Designing a minibinder for zebrafish fatty acid binding protein 1-B.1

The target, fatty acid binding protein 1-B.1 from Danio rerio: MSFTGKYQLESQEGFVEFMKAVGLPDDMIEKGKDIKSVSEIEENGNQFKVTVTTGSKVLTNSFTIGQEADIETLTGERVKTIVNREGNKLKVVLNRITSITELVDANTLVNTLTLGGLVYKRISKRVA

The starting binder, 64 residues long: ELKEKEKRKKLKEYRKEFKKLIKEFRDFMDNSGFDSNDDEDQEKFERFIFRAIRMYARYLEILE

In silico complex, binder last:
């Protein structure tokens, strides 16, 4: 199953509980439910180009599976890490945050963020 | 003992920085009138969210 495509964020599971544990006030957490994001993935063999757009911010990262890459995070921090692939899952660790990106079916991309015992899932649908 | 004193110093610094982040976030929300359909507001809001998550990762590292 190919990751190549364009995916729009549809829902977020565990966001409220995750952010409460992090320490955000409830009113800020409530507004975070309205975040909109589009992910474009280009897969060619083991080479990936992932572009995430949130509002006016465009963040692009390119990497080869199993090879060290210099990844820019959403905070603007650059981290040297390795993205690994296990079937239809891409896994990377960035500053203790584990990110697993999975095609759970042909049209549904799930990105699971784990930090300590906290888990937060971003569920996106293919739009192209 | 030296390790415990260093940990307490790092935790104190963490608490100050997290409080500052929350104040910046609050000021953004109060002053801008946050509009979920505005591209700049969306970007700034998500950046604050991930800054908070990144700070929590530092907190866990300190506790280690």

The site combines a largely hydrophobic helical region of the target (F15 to G32) with strands and loops bearing I35, T54 to K57, T73 to E77, N95 to I97 and L115. The binder's first helix lies against the helical region, while its second runs across the whole site. No binding was measured; all structures and outcomes here are computed. Edits always refer to the binder, and each round is compared with the current lead, initially the starting sequence.

Round 1. If E40Y, Q42E and A57R are made in the second helix, predicted binding is comparable. R57 gains a salt bridge to target E77, but position 42 loses its hydrogen bonds to the backbone of target D34 and K36, and Y40 only grazes the surface. Gain and loss may cancel. The edits are dropped.

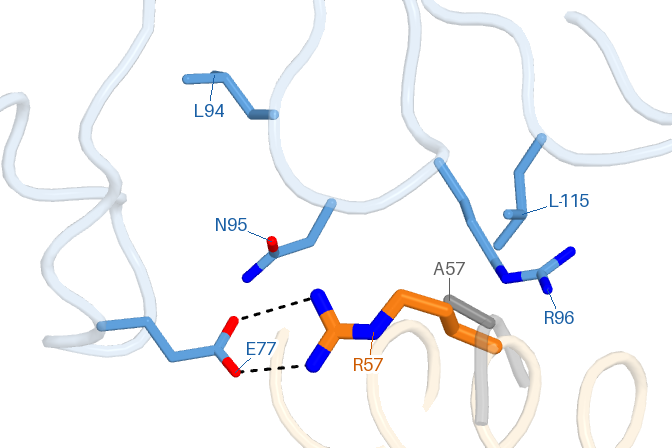
A57R near target E77, N95, R96 and L115, with the old side chain gray, the new one orange and target residues blue. Each close-up shows one of several predicted models, with close polar atoms joined by dashes; only those that persist from model to model count as bonds in the text.

Round 2. The thing to know about Q42D is that it leaves the modelled interaction about the same. The shorter aspartate also gives up the hydrogen bonds to target D34 and K36, which suggests that they contribute little. Q42 stays.

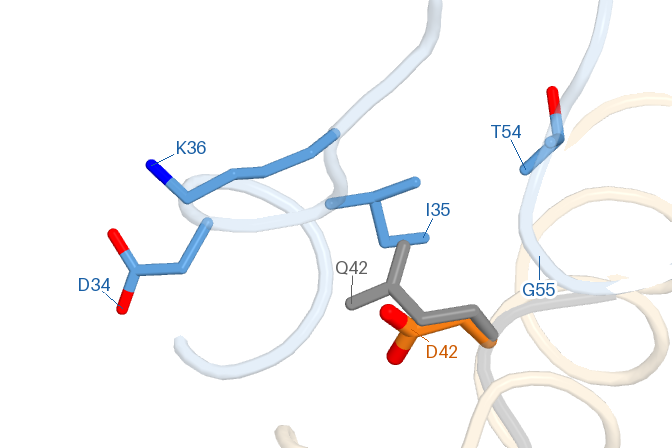
Q42D near target D34, I35, K36 and T54.

Round 3. If S36N, F45M and I53F were made, predicted binding would be severely compromised. In the binder's loop, N36 still touches target D34. On the second helix, M45 loses target G32, while F53 remains against target F18 and M19 but trades I97 for Y120. The ring may be too bulky for this hydrophobic patch, though no edit is tested alone. None is kept.

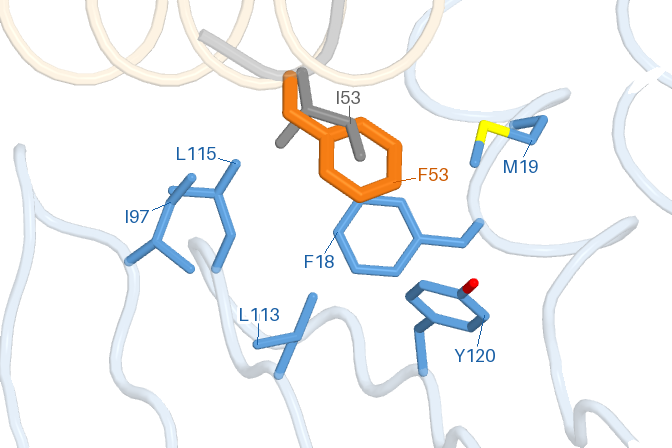
I53F among target F18, M19, I97 and Y120.

Round 4. All told, the E43G variant is predicted to bind more strongly, and it becomes the current lead. The glutamate, early in the second helix, hydrogen-bonds to target S56 and rests against K57, whereas glycine hardly reaches the target. Binder E46 gains contact with target L74, so the helix may settle differently, but the contacts do not clearly explain the gain.

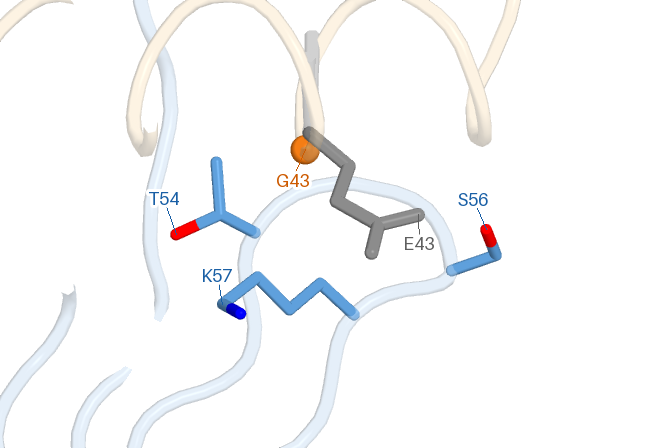
E43G beside target T54, S56 and K57.

Round 5. With G43A, F50T and R54F, binding is expected to be comparable. A43 meets target K57, and T50 keeps target L74 while exchanging L113 for T75. F54 replaces a salt bridge to target E77 with packing against T73, T75 and I97. The exchanges appear to balance, and the current lead stands.

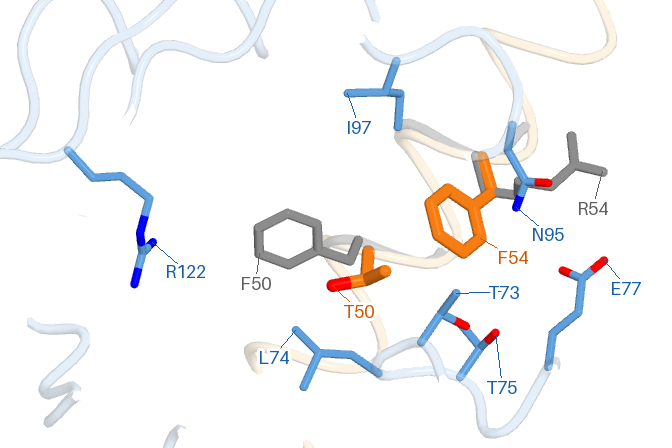
R54F and F50T near target T73, L74, T75, E77 and I97.

Round 6. The point about R54F, E61D and E64D is that together they weaken the predicted interaction. F54 again swaps its salt bridge for packing, and both aspartates, near the binder's C-terminus, pair with target R96. Elsewhere, binder E46 loses target L74 and binder I53 loses target I97, which may account for the cost. The edits are discarded.

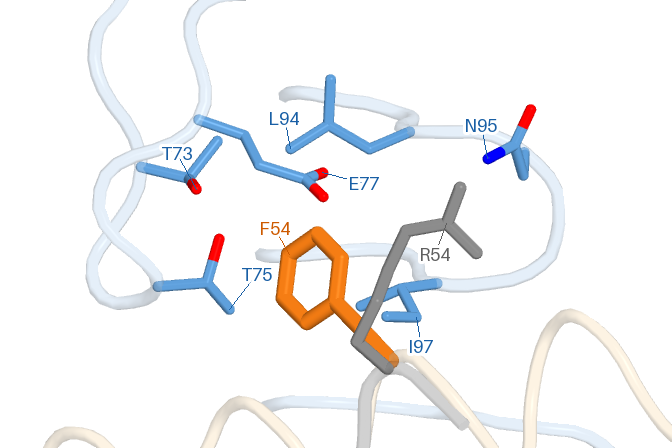
R54F near target T73, T75, E77, L94 and I97.

Round 7. If E46M, F50T and R54F were made, predicted binding would improve slightly. M46 gives up a salt bridge to target R122 and a hydrogen bond to T54, but still lies against target I35 and T54. T50 meets target L74 and T75, and F54 covers target T73, L94, N95 and I97. Comparison with round 5 hints that methionine helps, perhaps by avoiding burial of a charge, although position 43 also differs. All three edits enter the current lead.

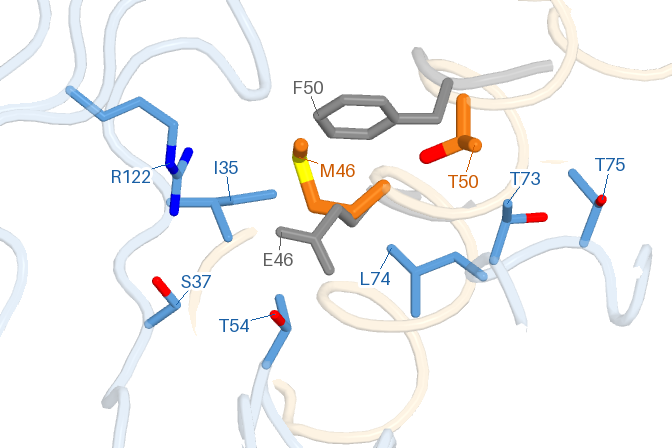
E46M and F50T near target I35, T54, L74, T75 and R122.

Round 8. On balance, the G43A variant is computed to bind no differently. The added methyl group reaches target K57, while binder R47 loses a hydrogen bond to the backbone of target L74. Either small residue seems acceptable here, and G43 stays.

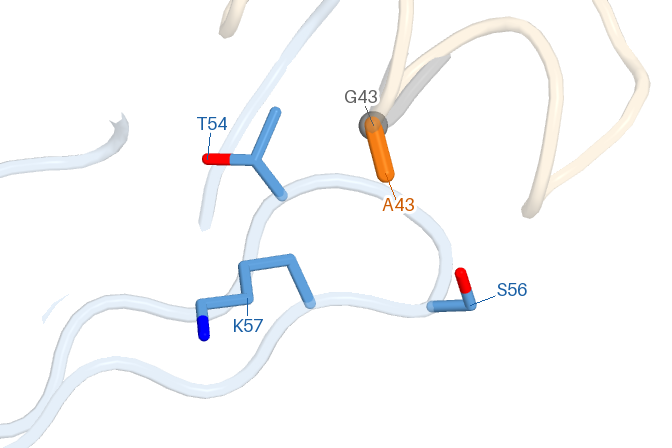
G43A beside target T54, S56 and K57.

Round 9. If M46E, F54H and E64D are made, binding is predicted to be poorer. E46 recovers the salt bridge to target R122 but loses I35, H54 touches only target T73, and D64 still pairs with target R96. A plausible reading is that the restored charge pair cannot repay the lost hydrophobic packing. The current lead is unchanged.

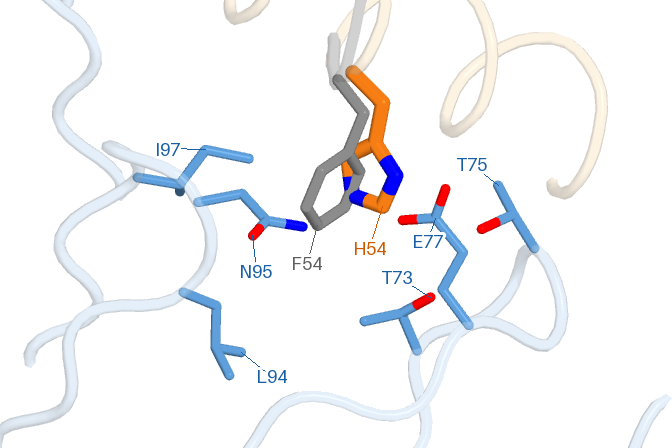
F54H near target T73, L94, N95 and I97.

Round 10. The thing to know about G43A, R47M, I49V and Y56H is that they slightly strengthen the modelled interaction. A43 reaches target K57, and V49 preserves contact with target F15 and M19. M47 loses the arginine's hydrogen bonds to the backbone of target L74 and T75, while H56 retains target V22 and L115 but not L118. These changes, mostly losses, do not explain the improvement. All four edits are carried forward.

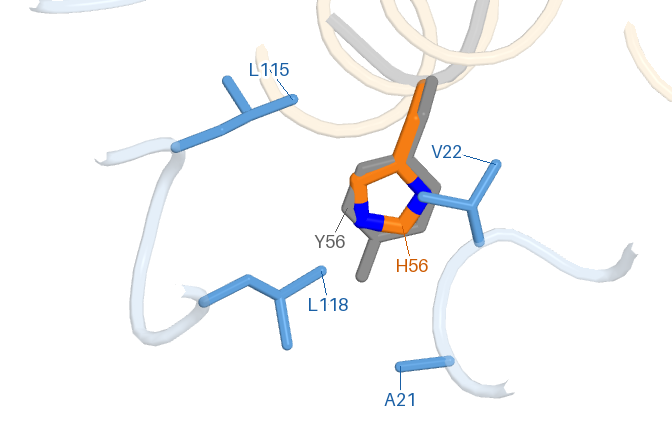
Y56H near target A21, V22, L115 and L118.

Round 11. Were M29Y, T50N and A52L made, predicted binding would suffer greatly. Y29, on the first helix, keeps target M28 and K31, while N50 loses target T75. L52 presses on target L24, which alanine only brushes, and binder F18 and I22 lose contacts along target V22 to L24. Added bulk may displace the first helix, but the three effects cannot be separated. None is kept.

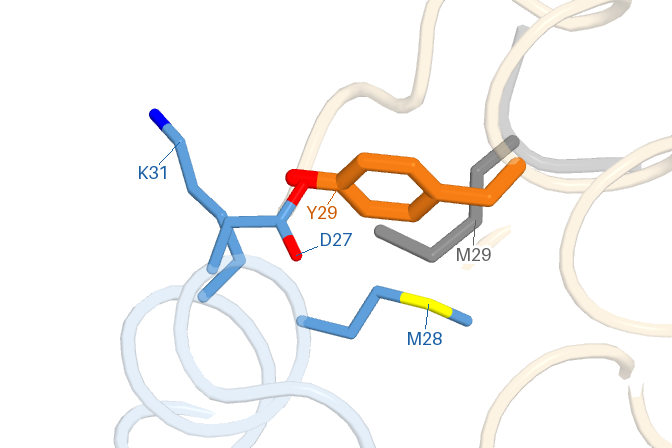
M29Y beside target D27, M28 and K31.

Round 12. All told, the variant with Q42W, F54S and A57E is expected to bind more weakly. W42 shifts toward target K31 and D34, and E57 adds hydrogen bonds to the backbone of target R96 and I97. S54, however, gives up the ring's packing against target T73, N95 and I97, a likely cost that echoes round 9. The current lead stands.

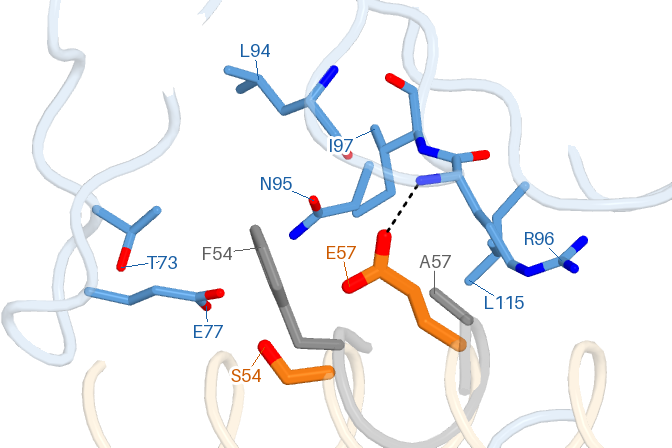
A57E and F54S near target T73, N95, R96 and I97.

Round 13. If M29W, E40H and R51Y are made, modelled binding is poorer. H40 gains a hydrogen bond to target S56, and Y51 touches target T75 as arginine does. W29 has no stable contact where methionine lies on target M28 and K31, so the large ring may fit badly. The edits are dropped.

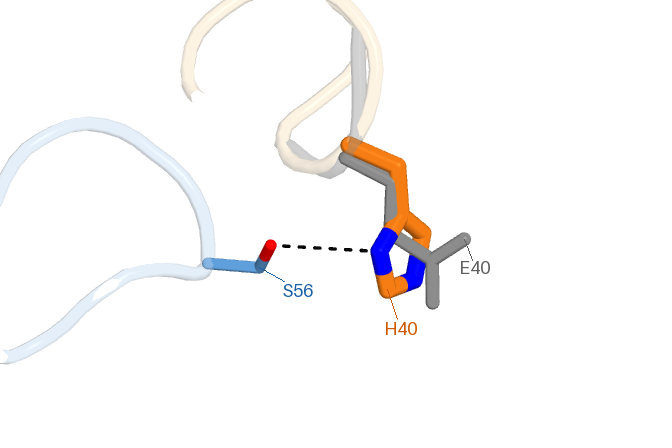
E40H beside target S56.

Round 14. The point about A43G, F45Y, A52G and E64D is that they leave the predicted interaction much as it is. Y45 hydrogen-bonds to the backbone of target M28 and I29 while keeping G32 and I35. Both glycines make scant contact, and D64 still pairs with target R96. Binder R26 loses its salt bridge to target D27, possibly offsetting the new bonds. Nothing is carried forward.

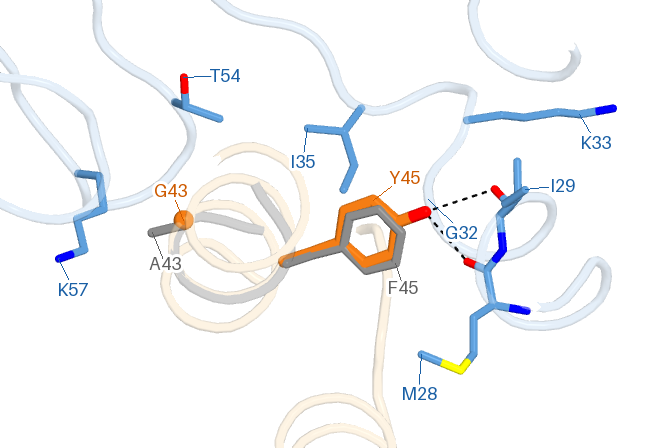
F45Y and A43G near target M28, I29, G32, I35 and K57.

Round 15. If D39P, E40D and E64D were made, predicted binding would be essentially untouched. At the start of the second helix, P39 preserves the backbone-to-backbone hydrogen bond with target S56, which evidently does not need aspartate. D40 adds a hydrogen bond to the same residue, and D64 maintains the salt bridge to target R96. The current lead stays.

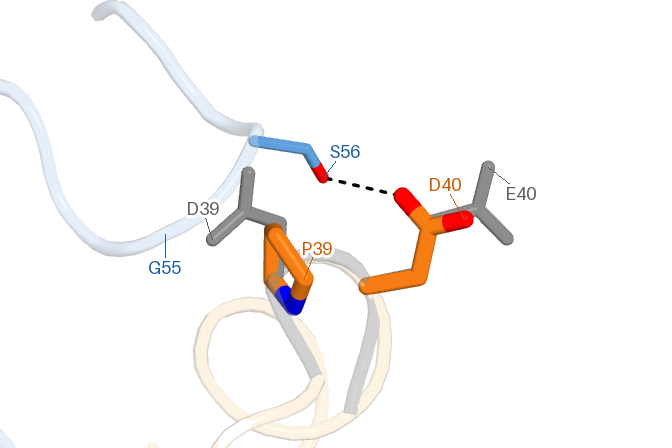
D39P and E40D beside target G55 and S56.

The best design is the one from round 10. It carries E43A, E46M, R47M, I49V, F50T, R54F and Y56H, and is predicted to bind far better than the start, with a confidently modelled interface.

Its sequence: ELKEKEKRKKLKEYRKEFKKLIKEFRDFMDNSGFDSNDDEDQAKFMMFVTRAIFMHARYLEILE

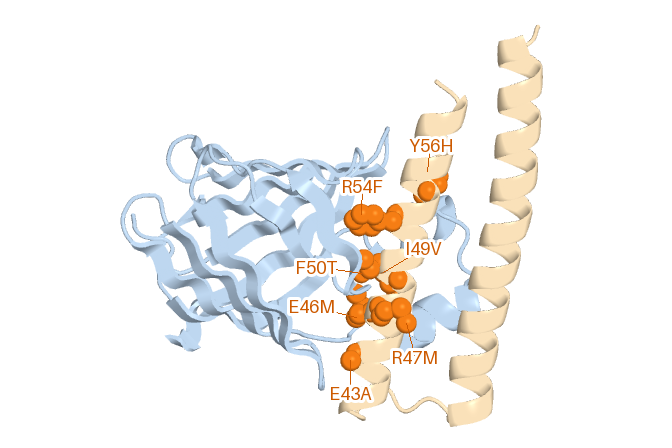
The final complex, with the target pale blue, the binder pale orange and side chains that differ from the start as orange spheres.

What does this target want? The predictions favor a mostly hydrophobic face of carefully sized side chains. Binder F18, I22, F25 and M29 cover the target from V22 to K31, while binder F45, V49 and I53 meet target I35, F15, F18 and M19. Binder H56, A57 and L60 gather around target L115. The best variants combine glycine or alanine at 43 with methionine at 46, threonine at 50 and phenylalanine at 54, although of these only position 43 is tested alone. Salt bridges remain at the edges, from binder R26 to target D27 and from binder E64 to target R96.

The predictions disfavor combinations that put large rings at binder position 29, add bulk at 52 or 53, or replace F54 with histidine or serine. They also give little reason to chase extra hydrogen bonds or salt bridges at the expense of close nonpolar packing.